# Side-chain changes in a nanobody against a sigma-70 region 4 domain

The site on this target, an RNA polymerase sigma-70 region 4 domain-containing protein from Bacillaceae, poses a mixed chemical problem. Its helices and loops present acidic groups alongside aromatic and aliphatic side chains, so a binder must cover nonpolar surface while satisfying nearby charges. All structures here are computed, and every effect on binding reflects a model's judgement of the interface rather than a measurement.

Target sequence: MEGISKFEKDYPLETPEGVYALFVDYDHVKSSAYDKTDFDAVDLLIDFDKACSKVCKTERQGTAIYLVFTKHLTQREAAERMGISQQAIHQLIWNVINKVSQYYRSSMHSVNGGFKA

Starting nanobody (VHH): QVQLVESGGGLVQAGGSLRLSCAASGSIGSILRMGWYRQAPGKQRELVATIKRFGRTYYADSVKGRFTISRDNAKNTVYLQMNSLKPEDTAVYYCRHFIFSSGDFGEYWGQGTQVTVSS

Folding the sequences together gives this model.
């Protein structure tokens, strides 16, 4: 069973879909990293957290991500807690997803990854 | 415009089995992750099991070895086979799907189905 190949296929982080998939699966990947000493999963999450910290410039963006993906609230429940509309929650999350994917598209030119298209 | 409908809940004696189903209908795009959550009275909702688009599964420690998540992609249906049920499994079970379609993401919840395990 190879862990590296599955992370690249499951989470193409240069795309919004891949970033969303990793947000959705974050707790599972984190649990696997610690329980099985999976250094590839640890590296993935360290890089992802760094990307998220660089793109989440407001407390509201961070709170929306936390409530929906870590606390597993519905977007409506997160909106009620934050005192904003459900559409605003969706926009906050979408902006983060898009910016994280842009971060990874820029990083595809890194020395370790070589050039990809 | 996605609707999730759970079925298969009910009353069962400890040690028994139930099979939950969650059928998705509507404008279904790419389903990234399907899952089951449960909520007992007065407690927070907790994750029970998930299955990703490509088949990888995850189970909460409390249900490992007793519960099996599976899916039928042709029917857009996910199942939770619950064996060796315990009173602690009593809860409302919700399915939740994470969907990416037409360049946008969405999460959807079913209305819930009651599972009651008597001792």
């Amino acid at each position: 069973m190879e862990g590296i190949s599955k992370f690249e296929k499951d989470y193409p982080l240069e795309t919004p879909e891949g970033v969303y998939a990793l947000f959705v699966d974050y707790d599972h990947v984190k649990s696997s990293a610690y329980d099985k000493t999976d250094f590839d999963a640890v590296d993935l999450l360290i890089d992802f957290d760094k990307a998220c910290s660089k793109v989440c410039k407001t407390e509201r963006q961070g709170t929306a991500i936390y409530l929906v993906f870590t606390k597993h609230l519905t977007q409506r429940e997160a909106a009620e807690r934050m005192g904003i509309s459900q559409q605003a929650i969706h926009q906050l999350i979408w902006n983060v997803i898009n910016k994280v994917s842009q971060y990874y598209r820029s990083s595809m030119h890194s020395v370790n990854g070589g050039f990809k298209a | 415009q996605v609707q999730l409908v759970e079925s298969g809940g009910g009353l069962v004696q400890a040690g028994g089995s139930l099979r939950l189903s969650c059928a998705a209908s509507g404008s279904i795009g790419s389903i990234l992750r399907m899952g089951w959550y449960r909520q007992a009275p007065g407690k927070q909702r907790e994750l029970v099991a998930t299955i990703k688009r490509f088949g990888r599964t995850y189970y909460a420690d409390s249900v490992k070895g007793r519960f099996t998540i599976s899916r039928d992609n042709a029917k857009n249906t996910v199942y939770l086979q619950m064996n060796s049920l315990k009173p602690e499994d009593t809860a409302v079970y919700y399915c939740r799907h994470f969907i990416f379609s037409s360049g946008d993401f969405g999460e959807y919840w079913g209305q819930g189905t009651q599972v009651t395990v008597s001792s």

Numbering is sequential along each chain and follows no antibody scheme. Each variant carries one change to the nanobody and is compared with the incumbent, the best design up to that point.

## p.Tyr58Lys

The CDR2 change p.Tyr58Lys gives a predicted loss. Binder Tyr58 packs against target His28, whereas the lysine variant has no reliable pose. A flexible, charged chain is probably a poor substitute for a flat ring against the histidine.

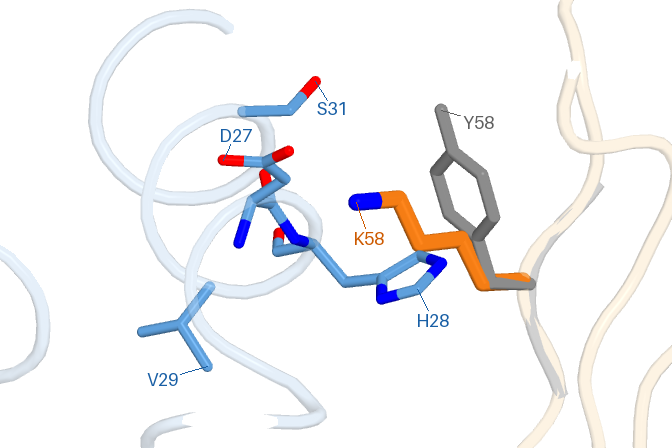
The p.Tyr58Lys variant is laid onto the earlier pose near target His28, with the old side chain gray, the new one orange and target residues blue. Here and below, any dashes link polar atoms that lie close in one sampled model; the text follows the consensus of the predictions, so the two can differ.

## p.Phe105Lys

With p.Phe105Lys in CDR3, the modelled interface deteriorates. Binder Phe105 rests against target Tyr20, His90, Ile93, Trp94 and Ile97. Lysine leaves the placement uncertain, plausibly because it replaces the ring with a charge in largely nonpolar surroundings.

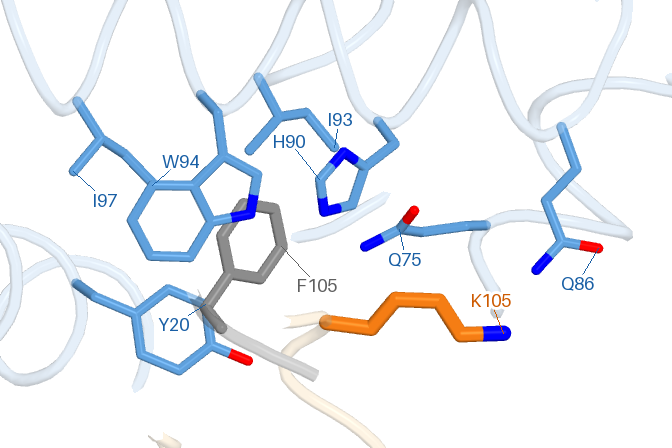
The p.Phe105Lys change is shown with target Tyr20, His90, Ile93, Trp94 and Ile97.

## p.Leu32Gln

In CDR1, p.Leu32Gln leaves predicted binding essentially unchanged. Binder Leu32 packs against target Glu17 and Tyr20. Glutamine keeps the Glu17 contact and adds a hydrogen bond to it, but gives up Tyr20, while binder Lys52 gains packing against target Asp10. These effects appear to cancel, and the starting design remains the incumbent.

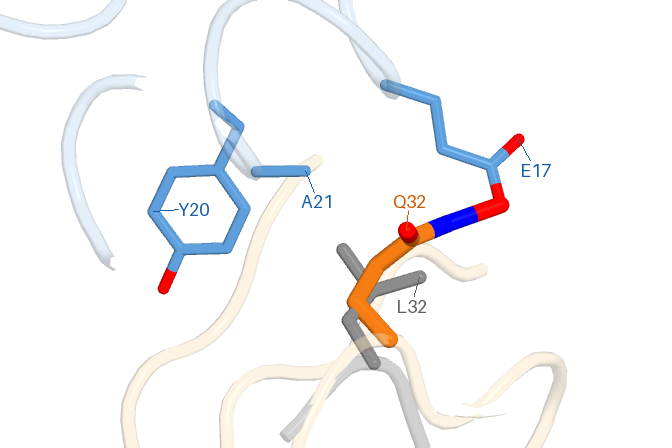
The p.Leu32Gln change is shown with target Glu17, Tyr20 and Ala21.

## p.Leu32Phe

The change p.Leu32Phe produces a predicted gain. The ring retains target Glu17 and Tyr20 and also reaches Ala21, and the backbone of binder Phe105 gains a hydrogen bond to target His90. Binder Arg33 loses its contacts with target Val24, and binder Arg53 its salt bridge to Glu17. Broader nonpolar coverage may outweigh those costs. This variant becomes the incumbent.

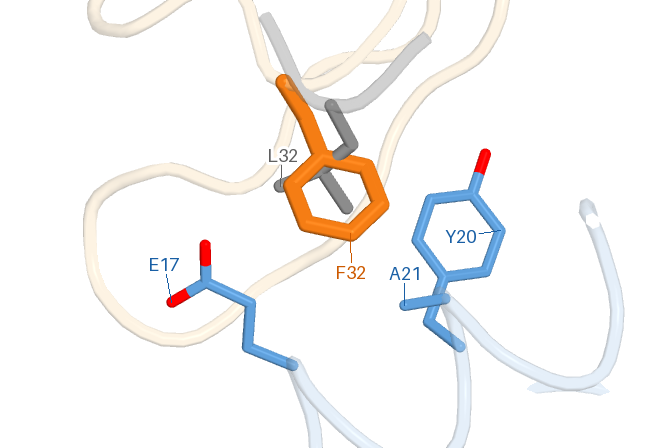
The p.Leu32Phe change is shown with target Glu17, Tyr20 and Ala21.

## p.Phe105Pro

A large predicted loss follows p.Phe105Pro. In the incumbent, binder Phe105 combines packing around target Tyr20 and Trp94 with the backbone bond to His90. Proline removes the aromatic ring and constrains the backbone, either of which could explain why the model finds no dependable pose.

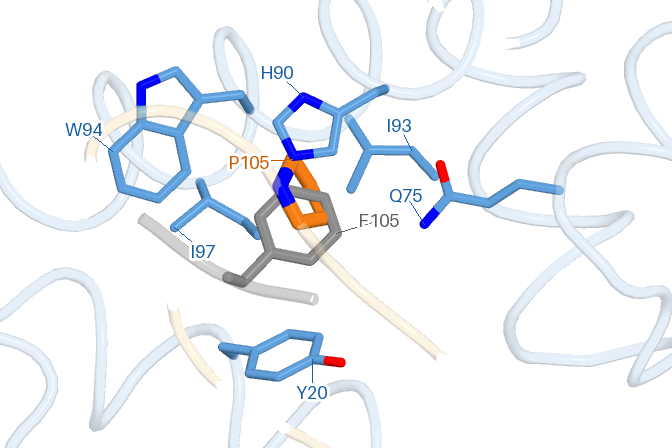
The p.Phe105Pro variant is laid onto the earlier pose near target Tyr20, His90 and Trp94.

## p.Phe105Leu

With p.Phe105Leu, the nanobody is much less likely to bind, by the model. Leucine preserves nonpolar character, yet the complex is poorly defined. A shorter, branched side chain probably cannot span the target surface from Tyr20 to Ile97 as phenylalanine does.

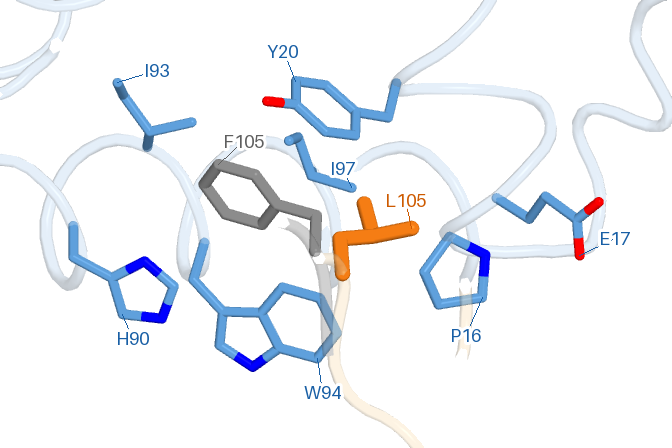
The p.Phe105Leu change is shown with target Tyr20, Ile93, Trp94 and Ile97.

## p.Phe105Met

The modelled interface deteriorates sharply with p.Phe105Met. Methionine offers length and flexibility but no flat face for target Tyr20 and Trp94, and no credible pose emerges. Hydrophobicity alone appears insufficient here.

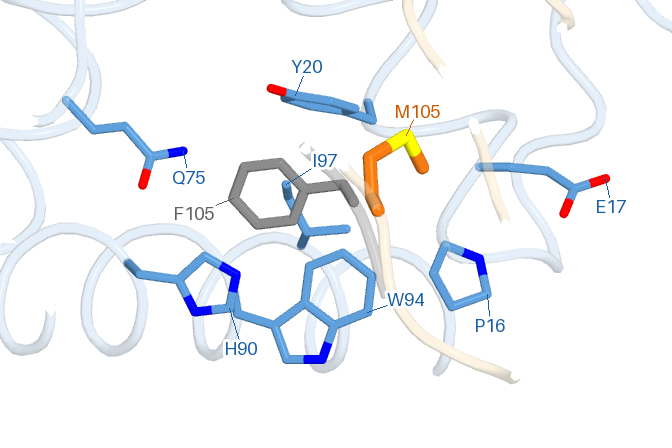
The p.Phe105Met change is shown with target Tyr20, His90, Trp94 and Ile97.

## p.Phe100Trp

Also in CDR3, p.Phe100Trp causes a large predicted loss. Binder Phe100 lies against target Pro16, Glu17, Tyr20 and Trp94. The tryptophan variant cannot be placed reliably, which suggests that this space does not accommodate the larger double ring.

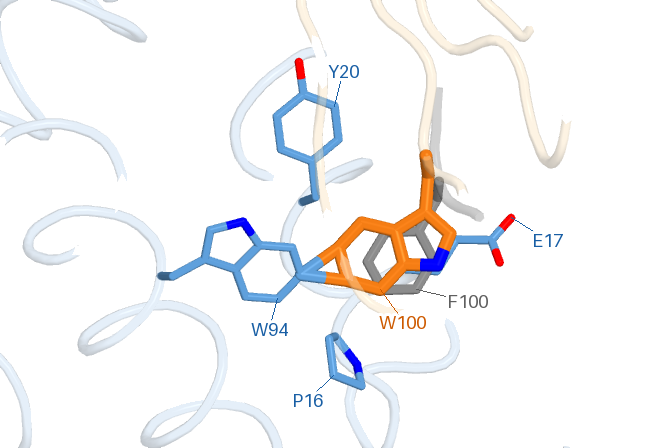
The p.Phe100Trp change is shown with target Pro16, Glu17, Tyr20 and Trp94.

## p.Tyr58Gln

By the model, p.Tyr58Gln makes binding far less likely. The tyrosine's packing against target His28 gives way to an uncertain pose. Since neutral glutamine and charged lysine both fare poorly, the missing ring is a likelier cause than charge.

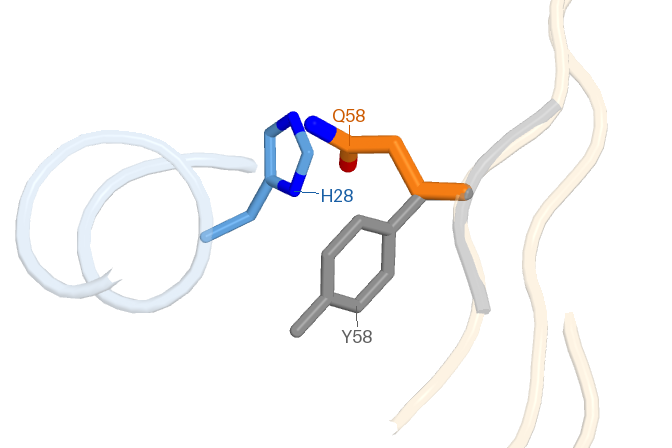
The p.Tyr58Gln variant is laid onto the earlier pose beside target His28.

## p.Lys52Arg

The CDR2 change p.Lys52Arg results in a predicted loss. Binder Lys52 forms salt bridges with target Asp10 and Asp25. Arginine keeps the positive charge but yields no trustworthy pose, perhaps because its broad guanidinium group fits these carboxylates less well than a compact amine.

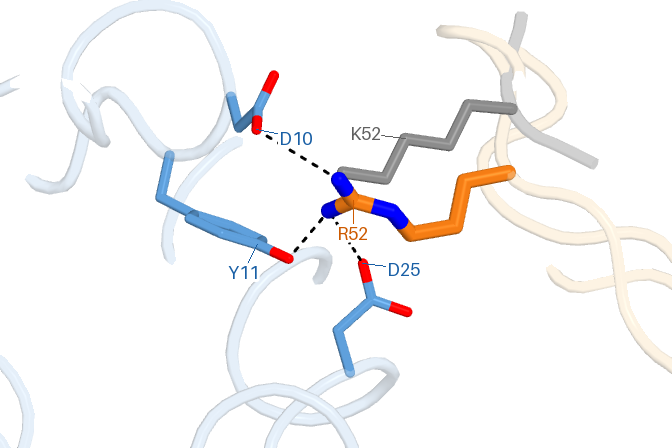
The p.Lys52Arg change is shown with target Asp10, Tyr11 and Asp25.

## p.Asp104Ile

With p.Asp104Ile in CDR3, the modelled interface deteriorates markedly. Binder Asp104 hydrogen-bonds to target His90, which an isoleucine side chain cannot do. The variant's position is unresolved, so an effect on loop shape is also possible.

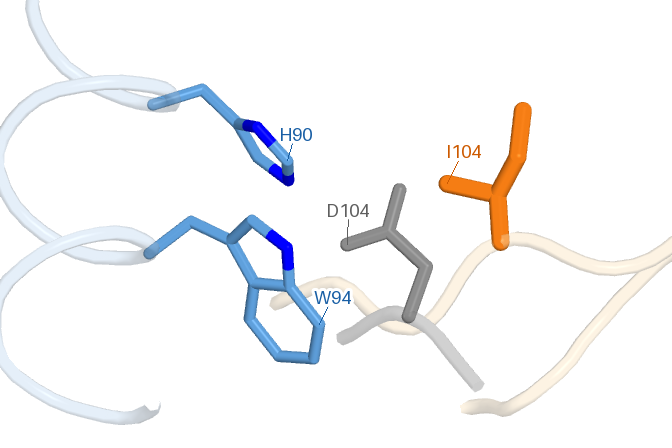
The p.Asp104Ile variant is laid onto the earlier pose near target His90 and Trp94.

## p.Phe105Tyr

The change p.Phe105Tyr brings a large predicted loss. Tyrosine keeps the ring that sits among target Tyr20, Ile93, Trp94 and Ile97, but the model cannot settle on a complex. The added hydroxyl may be crowded or buried without a partner. Together with the other replacements, this suggests a close fit to phenylalanine itself.

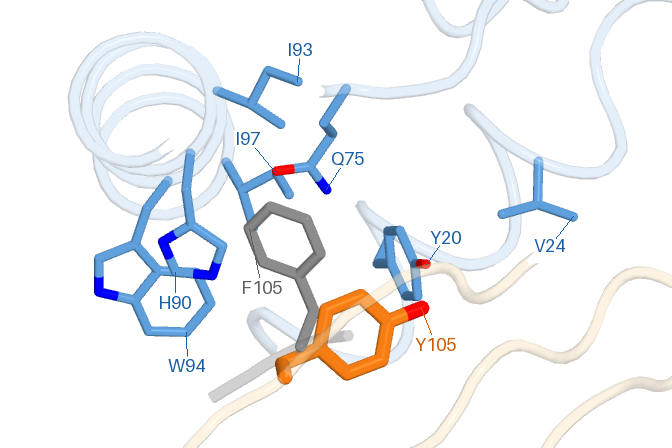
The p.Phe105Tyr variant is laid onto the earlier pose near target Tyr20, Ile93, Trp94 and Ile97.

## p.Glu107Leu

After p.Glu107Leu in CDR3, the nanobody is far less likely to bind, by the model. In the incumbent, binder Glu107 only grazes target Tyr20, Val68, Leu73, Thr74 and Gln75, and the leucine variant has no well-defined pose. Such light contacts do not explain the size of the effect, although the lost carboxylate may matter.

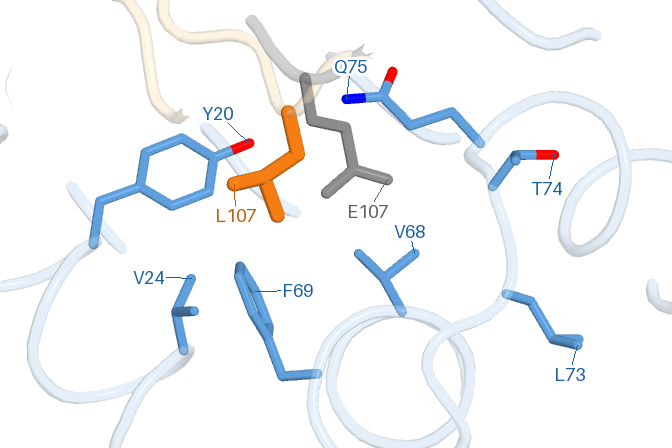
The p.Glu107Leu change is shown with target Tyr20, Val68, Leu73, Thr74 and Gln75.

## p.Gly106Leu

The neighbouring change p.Gly106Leu leads to a steep predicted loss. Binder Gly106 hydrogen-bonds to target Tyr20 through its backbone, while the leucine variant lacks a convincing placement. Glycine may permit a turn or close approach that a bulky side chain prevents.

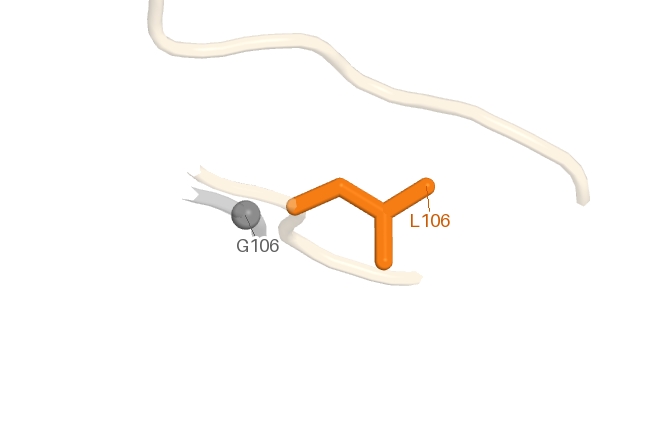
The p.Gly106Leu change is shown with no target residue close enough to be drawn.

## p.Phe32Trp

The modelled interface deteriorates greatly with p.Phe32Trp. Binder Phe32 covers target Glu17, Tyr20 and Ala21, but the arrangement with tryptophan is uncertain. Leucine, glutamine and phenylalanine are all accommodated here, so the indole probably exceeds the available room.

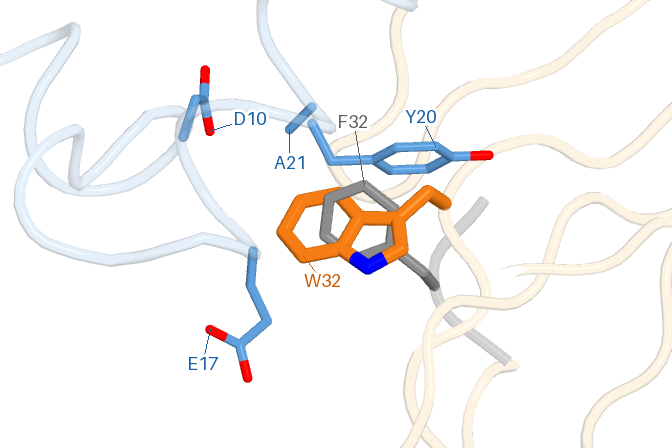
The p.Phe32Trp change is shown with target Glu17, Tyr20 and Ala21.

## p.Glu107Asp

A large predicted gain accompanies p.Glu107Asp. The shorter side chain still only brushes target Tyr20, Val68 and Gln75, and no longer reaches Leu73 or Thr74. Elsewhere, binder Arg96 gains a hydrogen bond to the backbone of target Val68 and binder Arg33 packs against Val24 again, while binder Lys52 loses its salt bridge to target Asp10.

The aspartate's own contacts do not account for the gain. Given the leucine result, a carboxylate held closer to the backbone may help CDR3 seat itself. This variant becomes the incumbent, carrying Phe32 and Asp107.

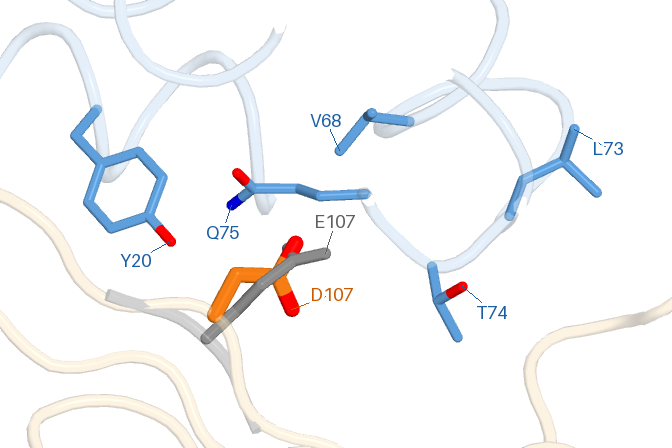
The p.Glu107Asp change is shown with target Tyr20, Val68 and Gln75.

## p.Phe32Ile

The modelled interface improves with p.Phe32Ile. In the incumbent, binder Phe32 packs against target Tyr20 and Ala21, whereas isoleucine also engages Glu17 and Val24. Binder Ser30 gains a hydrogen bond to target Glu17, binder Arg33 packs against target His28, and binder Lys52 recovers its salt bridge to target Asp10. An unfavorable approach between binder Asp61 and target Asp35 also disappears.

The compact, branched side chain may let CDR1 fit the helix better, so shape seems to count for more than size. The change is retained.

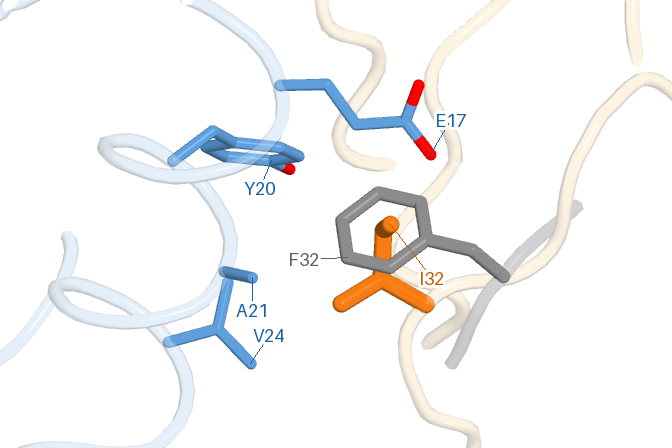
The p.Phe32Ile change is shown with target Glu17, Tyr20, Ala21 and Val24.

## The resulting design

The best design differs from the start by p.Leu32Ile and p.Glu107Asp. Its interface is modelled with confidence and represents a large predicted gain over the starting nanobody.

Final sequence: QVQLVESGGGLVQAGGSLRLSCAASGSIGSIIRMGWYRQAPGKQRELVATIKRFGRTYYADSVKGRFTISRDNAKNTVYLQMNSLKPEDTAVYYCRHFIFSSGDFGDYWGQGTQVTVSS

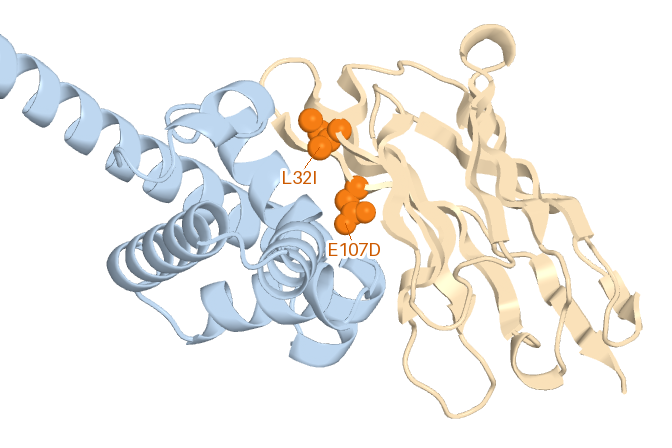
The whole final complex is shown with the target pale blue, the binder pale orange and the side chains changed by p.Leu32Ile and p.Glu107Asp as orange spheres.

## What the predictions favor at this site

The predictions favor closely fitted nonpolar side chains around target Tyr20. Binder Phe105 covers the patch formed with His90, Ile93, Trp94 and Ile97, and binder Phe100 covers the adjoining surface at Pro16 and Glu17. At binder position 32, isoleucine is preferred, with phenylalanine also accepted. Binder Phe98 adds packing against target Tyr20, Val24 and Phe69, although it is not varied here.

Around this core, the model favors binder Lys52 for target Asp10 and Asp25, and the ring of binder Tyr58 for target His28. In CDR3 it prefers Asp104 to bond with target His90, Gly106 for its backbone bond to target Tyr20, and the short acidic Asp107. Binder Arg33 and Arg45, also untested, form salt bridges with target Asp25 and Glu77, respectively.

The predictions argue against tryptophan at binder positions 32 and 100, flexible polar chains at 58, and aliphatic replacements at 104, 106 and 107. They disfavor every tested substitute for Phe105. Even conservative exchanges need care, since tyrosine at 105 and arginine at 52 both lower predicted binding.